Q: The target is a DUF5615 family PIN-like protein from Microbulbifer.

Target sequence: MLLLDENLSYKLAPRLNDIYPGIIAARTAGLLGKKDSDVWKYATENNLTIVTKDGEDMKDLQRRFGHPPKIIILTLGNCRISAIENQLRNRQAETATFLDNERRPYLAI

Starting minibinder sequence: QDDEEDNKLMTKYMINMMKLAMGDSKEFQKTKAEILSAARKAAGKENGDEILHNALTEIFKAKVNPSSYIKAMKKALQ

Predicted structure:
């Protein structure tokens, strides 16, 4: 299941729930104002995959605390919510394969 | 226009989340009514999307904790 980082629009979750069932935004889950380490702990305890635009920060957390959780790094620059939505839709097969992989720590898309 | 479509998706998404977390129960039916009321109050307003999301987050927090939601969703998806 996917957890959207606090820097991503919460509107992505309803839009993508059709192909990523159970997708939830950190803001909707009541994780607002939490440190990156608190979000990391929540995702680890609940076996969630974090979706983020802040790949370097999340890689640093992963190096310090290990994986799981896995992370999906969006490499899109400054872009609208629809561009992020389309990327996650268009790369759904690759994302699904990554979600089933126990050894890969992150996927950049 | 885009806000109104997103608000419809958010409302449907939240009703589904609550149904999965609470089951089809009297408490779910009350929560569904609260969600629909929040959607009506947000409709047509400037920043209606933020108004709706804030209200739905408070309903979610009052009815379920995040770990209970995740557990229920994992069971539904197995």
């Amino acid at each position: 299941m996917l957890l959207l980082d606090e820097n991503l629009s919460y509107k992505l979750a309803p839009r993508l729930n059709d192909i990523y069932p159970g997708i939830i935004a950190a803001r909707t889950a009541g994780l607002l104002g939490k440190k990156d380490s608190d979000v990391w702990k929540y995702a680890t305890e609940n076996n969630l995959t974090i979706v983020t635009k802040d790949g370097e920060d999340m890689k640093d957390l992963q190096r310090r605390f290990g994986h799981p959780p896995k992370i999906i790094i969006l490499t899109l620059g400054n872009c609208r919510i629809s561009a992020i939505e389309n990327q996650l839709r268009n790369r759904q097969a690759e994302t699904a394969t990554f979600l089933d992989n126990e050894r890969r720590p992150y996927l950049a898309i | 226009q885009d806000d109104e479509e997103d608000n419809k998706l958010m409302t449907k998404y939240m009703i589904n989340m609550m149904k999965l977390a609470m089951g089809d129960s009297k408490e779910f039916q009350k929560t569904k009514a609260e969600i629909l009321s929040a959607a009506r109050k947000a409709a047509g307003k400037e920043n209606g999307d933020e108004i709706l999301h804030n209200a739905l987050t408070e309903i979610f927090k009052a009815k379920v904790n995040p770990s209970s939601y995740i557990k229920a969703m994992k069971k539904a998806l197995q």

A: All structures and outcomes discussed here are computed predictions, not experimental measurements.

Q: What happens with the binder replacements His53Leu, Ile70Ala and Met73Leu?

A: The variant scores below the starting design, which remains the parent sequence. Leu53 still meets target Tyr10 and Arg27 but cannot make histidine's hydrogen bond to Thr28. The small Ala70 loses target Met1 and Leu48, and Leu73 loses target Gly22. Any of these losses could contribute.

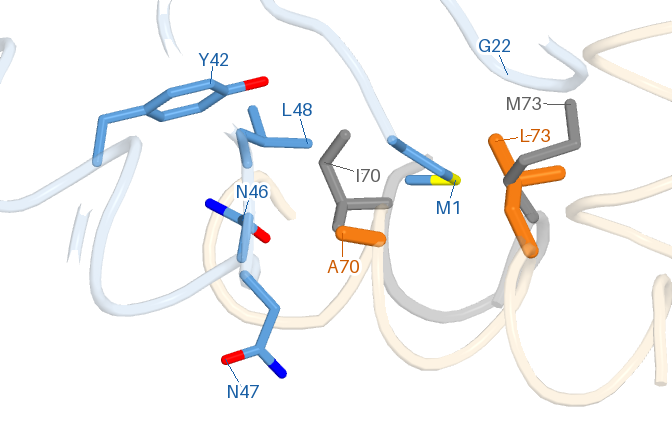
Ile70Ala and Met73Leu near target Met1, Gly22, Asn46 and Leu48, with old side chains gray, new ones orange and target residues blue. Throughout, dashed lines are the polar contacts of just the one model drawn; the text follows the consensus of the predictions, so the two can differ.

Q: How about Leu9Asn, His53Tyr and Leu77Gly?

A: By the score, this is inferior to the parent sequence. Tyr53 keeps a hydrogen bond to target Thr28 and adds one to its backbone. However, Asn9 in helix 1 gives up leucine's contact with target Arg15, and Gly77 in helix 4 has no side chain to cover target Met1 and Pro21. Losing that nonpolar surface may be the cost.

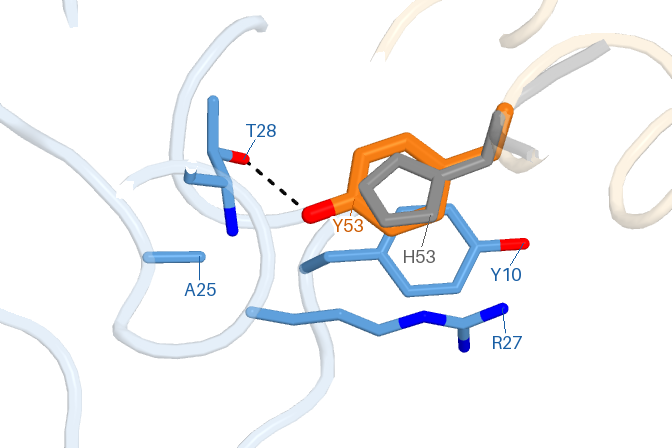
His53Tyr beside target Tyr10, Arg27 and Thr28.

Q: What does Thr11Val do alone?

A: It scores above the parent sequence and is carried forward. Neither side chain at this helix 1 position makes a lasting target contact, but the binder shifts, bringing His53, Leu56 and Phe60 of helix 3 against target Thr28. Exchanging a hydroxyl for a methyl group may act indirectly, through how the binder's helices sit together.

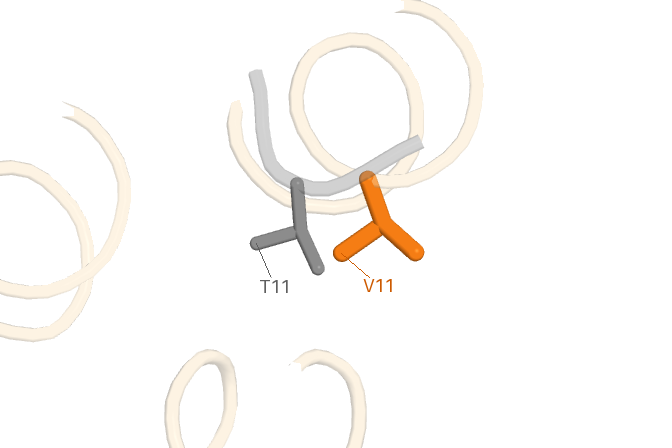
Thr11Val, with no target residue near enough to be drawn.

Q: And Asp6Glu, Tyr13Trp and Asn16Phe?

A: That variant falls far below the new parent sequence. Glu6 preserves the salt bridge to target Arg15, and Phe16 rests against target Asn17. Trp13 keeps tyrosine's contacts with target Ala13, Pro14 and Asn17 and reaches Thr28, but loses the hydrogen bond to the Ile23 backbone. The binder shifts, and its Leu56 and Phe60 leave target Thr28. The bulkier ring is a plausible cause, though it is not isolated.

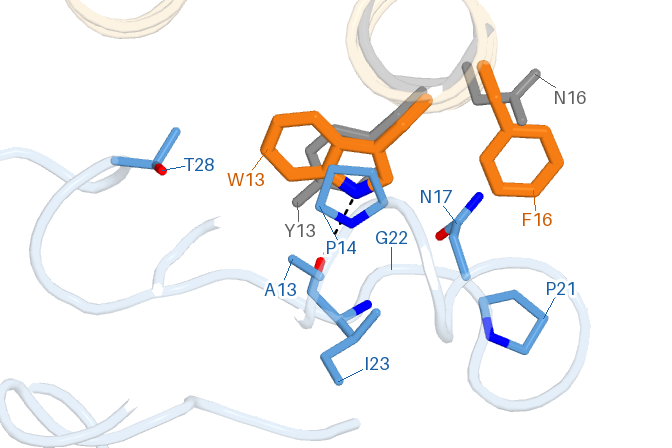
Tyr13Trp and Asn16Phe near target Ala13, Pro14, Asn17, Ile23 and Thr28.

Q: What about Tyr13Trp with Leu9Ile and Asp49Ala?

A: It is far inferior by the score. The binder cannot be placed reliably, so its new contacts are unknown. In the parent sequence, Leu9 lies against target Pro14 and Arg15, Tyr13 bonds to the target's Ile23 backbone, and Asp49 pairs with target Lys11. Disturbing all three may remove too much support.

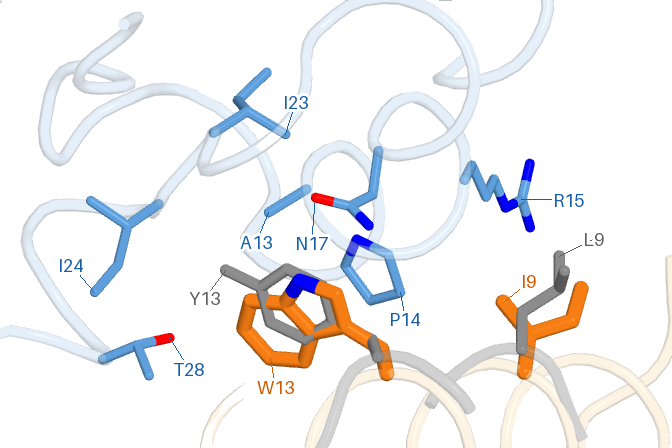
Tyr13Trp and Leu9Ile with target Pro14, Arg15, Asn17 and Ile23.

Q: How does Met17Leu fare?

A: It scores below the parent sequence. Met17 in helix 1 touches target Gly22, whereas leucine makes no persistent target contact. A branched hydrophobic side chain may fit here less well than flexible methionine, but the lost contact need not be the cause.

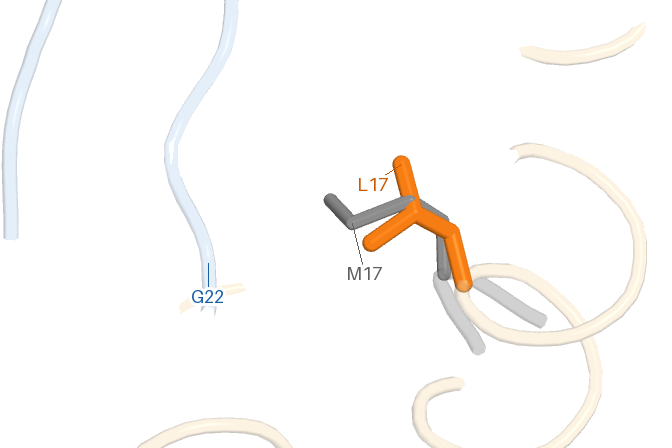
Met17Leu beside target Gly22.

Q: What comes of Met73Asn?

A: The score puts it below the parent sequence, where Met73 has no stable target contact. Asn73 reaches target Met1, and the binder moves so that its Glu50 bonds to target Tyr10 and Arg27. Meanwhile, packing is lost at target Pro14 and Thr28. This mix of gains and losses does not clearly explain the result.

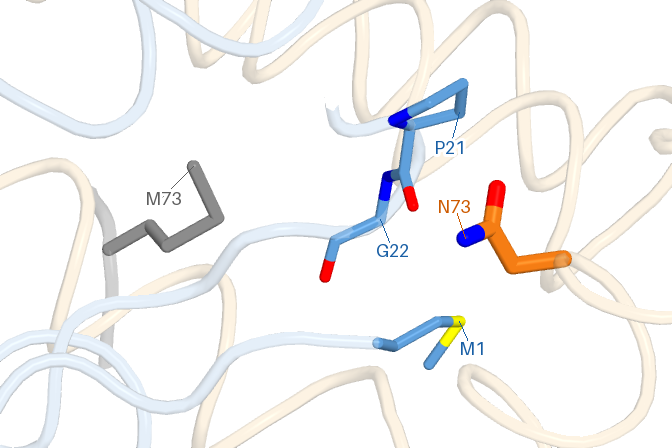
Met73Asn near target Met1, Pro21 and Gly22, with the old binder overlaid on the new pose.

Q: What if Asn7Asp, Asp49Ser and Pro66Leu come together?

A: The variant scores about level with the parent sequence and is not kept. Position 7 stays out of the interface, and Ser49 loses the salt bridge to target Lys11. Leu66 in helix 4 reaches a hydrophobic patch of target Ala29, Leu31 and Tyr42 that proline does not engage. The gain and loss may cancel, or each may matter little.

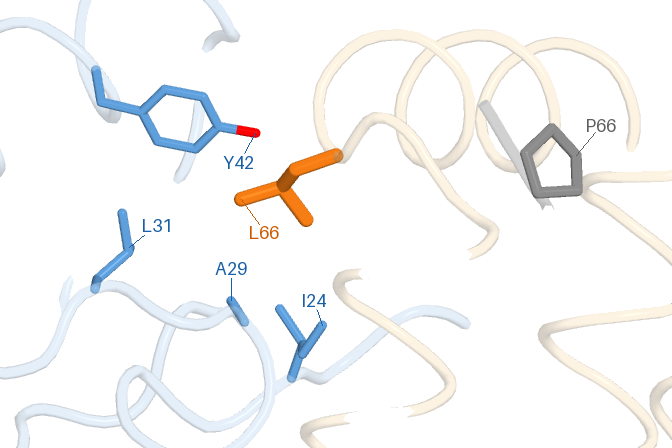
Pro66Leu near target Ile24, Ala29, Leu31 and Tyr42, with the old binder overlaid on the new pose.

Q: How do His53Leu, Asn54Ser and Ala76Lys compare?

A: They are inferior to the parent sequence by the score. Positions 54 and 76 have no regular target contact before or after. Leu53 retains target Tyr10 and Arg27 but loses both packing and hydrogen bonding with Thr28, and the binder shifts. A purely nonpolar side chain may be a poor partner for that threonine.

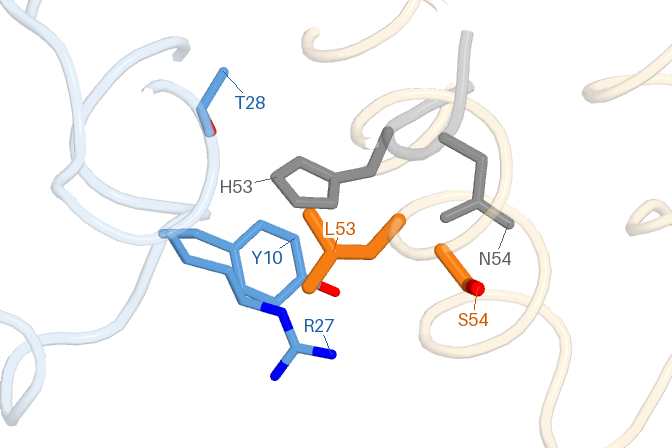
His53Leu and Asn54Ser near target Tyr10, Arg27 and Thr28.

Q: And His53Leu with Arg40Lys and Asn65Ile?

A: This also scores below the parent sequence. Position 40 in helix 2 and position 65 in a loop remain outside the interface, while Leu53 again lets go of target Thr28. The same loss with different companions strengthens the case for histidine, without proving it.

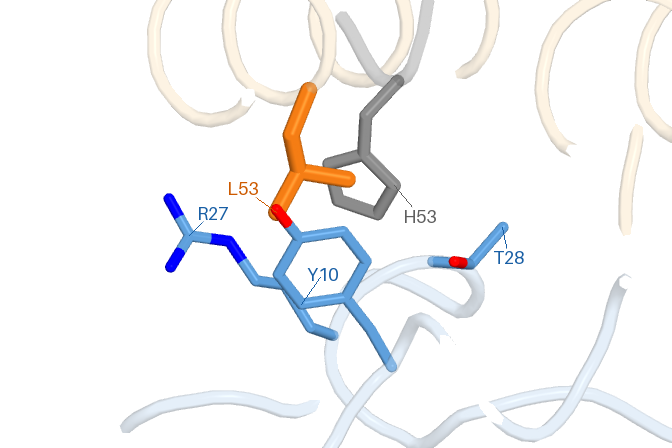
His53Leu beside target Tyr10, Arg27 and Thr28.

Q: What follows from Met10Phe, Asp49Ser and His53Tyr?

A: The result is inferior by the score. Phe10 keeps methionine's contact with target Pro14 but not Tyr10, and Ser49 has no charge to pair with target Lys11. Tyr53 hydrogen bonds to target Thr28 without nestling against it as histidine does. A hydrogen bond there seems insufficient to offset the other changes.

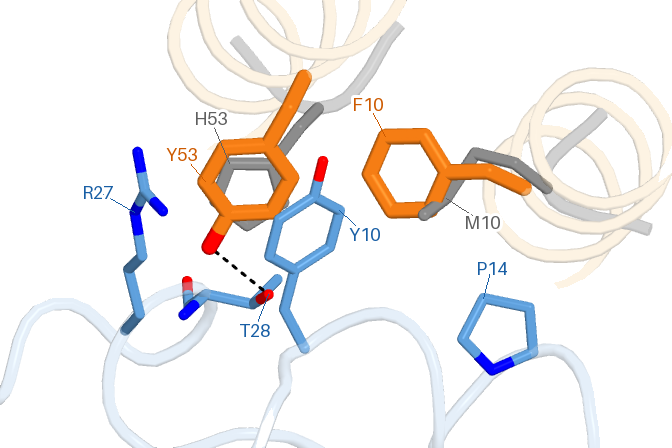
His53Tyr and Met10Phe among target Tyr10, Pro14, Arg27 and Thr28.

Q: What about Leu9Glu alone?

A: It scores below the parent sequence. Leucine lies against target Pro14 and Arg15, while glutamate only grazes the proline and forms no salt bridge with the arginine. Proline's ring and arginine's carbon chain offer nonpolar surface, which probably suits leucine better. A nearby opposite charge does not guarantee an ion pair.

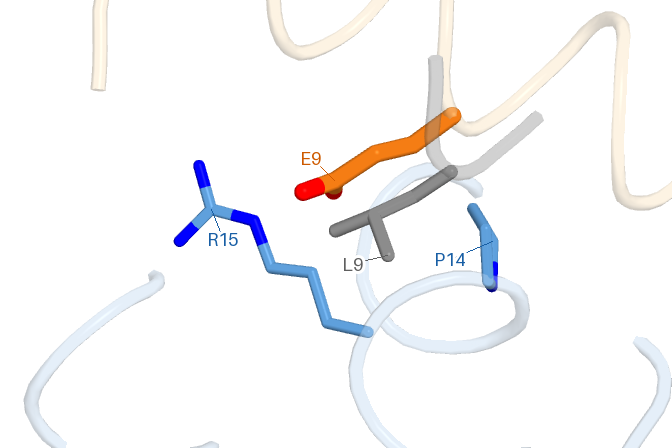
Leu9Glu beside target Pro14 and Arg15.

Q: And Pro66Leu by itself?

A: The score is essentially unchanged, so the parent sequence stays. Leu66 gains target Ile24, Ala29 and Tyr42, but as the binder moves, Leu9 leaves target Pro14, and Leu56 and Phe60 leave target Thr28. Packing appears to be traded from one place to another.

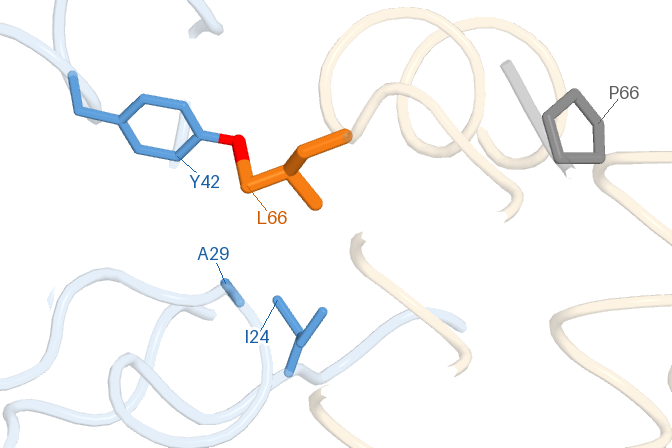
Pro66Leu near target Ile24, Ala29 and Tyr42, with the old binder overlaid on the new pose.

Q: Where do Asp2Glu, Met17Phe and Leu20Phe land?

A: They score far below the parent sequence. Glu2 gains a salt bridge to target Arg15, but Phe17 only brushes target Gly22 and Ile23, and Phe20 loses leucine's faint contact with that glycine. The large rings may fit poorly here, though these modest contact changes do not explain so large a drop.

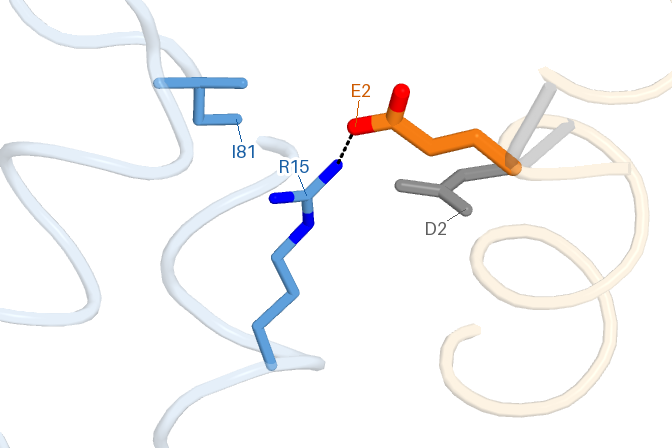
Asp2Glu with target Arg15 and Ile81.

Q: What does Leu9Gln do?

A: By the score, it is far inferior to the parent sequence. Glutamine merely skims target Pro14 and Arg15, and a new salt bridge from binder Asp6 to target Lys11 does not compensate. As with glutamate, a polar side chain seems a poor substitute for leucine. The contacts leave unclear why glutamine costs more.

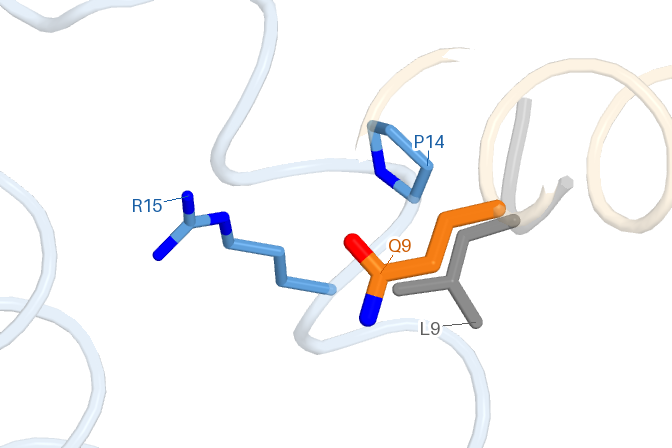
Leu9Gln beside target Pro14 and Arg15.

Q: How about Met17Asn, Phe60Met and Pro66Leu?

A: This variant is superior by the score, and all three replacements join Val11 in the parent sequence. Leu66 covers target Ala29, Leu31 and Tyr42. Met60 keeps target Ile24 but releases Thr28 and Ala29, while binder Asn17 leaves target Gly22 and lightly touches the target's own Asn17. In the shifted complex, binder Gln1 hydrogen bonds to target Arg15, and the backbone of binder Asp49 to target Tyr10.

Since Pro66Leu alone is neutral, the gain appears to need at least one of its companions. Perhaps the slimmer, flexible Met60 helps Leu66 settle around target Ala29.

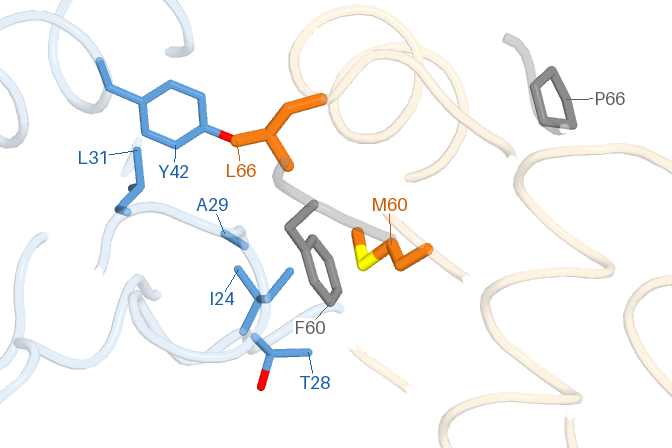
Phe60Met and Pro66Leu near target Ile24, Thr28, Ala29, Leu31 and Tyr42, with the old binder overlaid on the new pose.

Q: What happens with Asp49Ser, His53Ile and Leu66Pro?

A: The variant scores far below the updated parent sequence. Ser49 loses the salt bridge to target Lys11 and the backbone hydrogen bond to Tyr10. Ile53 loses target Thr28, and Pro66 vacates the hydrophobic patch. Binder Glu50 also stops hydrogen bonding to target Tyr10. With polar and nonpolar contacts disappearing together, no single replacement can be blamed.

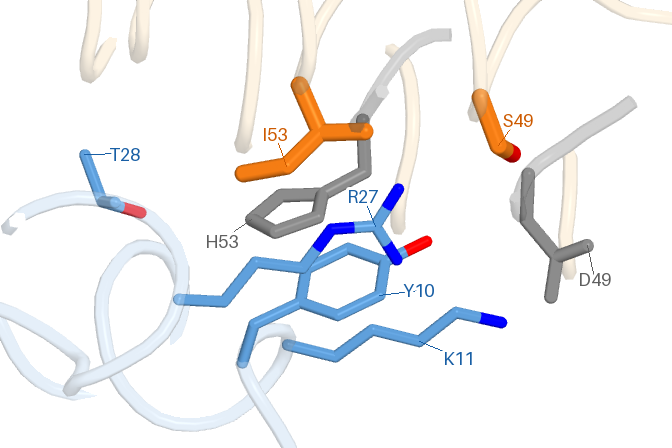
His53Ile and Asp49Ser near target Tyr10, Lys11, Arg27 and Thr28.

Q: Which design is best overall?

A: The one carrying Thr11Val, Met17Asn, Phe60Met and Pro66Leu. It scores far above the start, and its interface is predicted with confidence.

Final sequence: QDDEEDNKLMVKYMINNMKLAMGDSKEFQKTKAEILSAARKAAGKENGDEILHNALTEIMKAKVNLSSYIKAMKKALQ

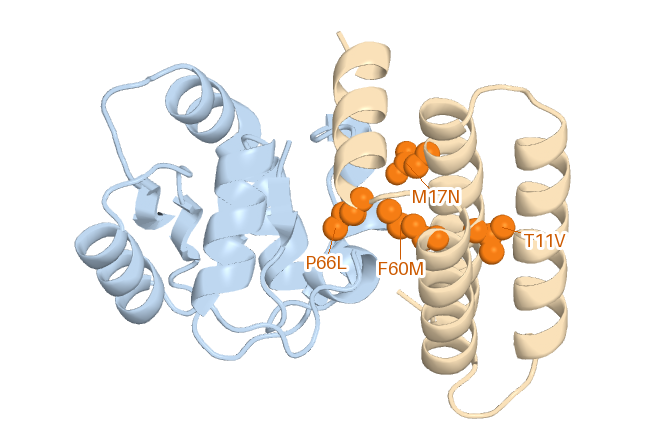
The whole final complex, with the target pale blue, the binder pale orange and side chains that differ from the start as orange spheres.

Q: What does this target want from a binder?

A: In helix 1, the predictions favor a design with acidic Asp3 and Asp6 facing target Lys11 and Arg15, and Met10 against target Tyr10 and Pro14. Tyr13 supplies both an aromatic surface and a hydrogen bond to the target's Ile23 backbone. In helix 3, acidic Asp49 and Glu50 engage target Tyr10, Lys11 and Arg27, while His53 both fits against and hydrogen bonds to target Thr28. Every variant replacing that histidine scores lower, although each carries other replacements.

The rest of the modelled interface is largely hydrophobic: Met60 on target Ile24, Leu66 on target Ala29, Leu31 and Tyr42, and Ile70, Met73 and Leu77 around target Met1, Pro21 and Leu48. Binder Lys74 adds hydrogen bonds to the target backbone at Asn46 and Asn47.

The predictions also favor binder Val11 and Leu9, though neither holds a steady target contact in the final complex. They argue against polar side chains at position 9, leucine at 17 and asparagine at 73. Less certainly, because those replacements come in groups, they disfavor aliphatic side chains at 53 and bulkier aromatic rings along helix 1.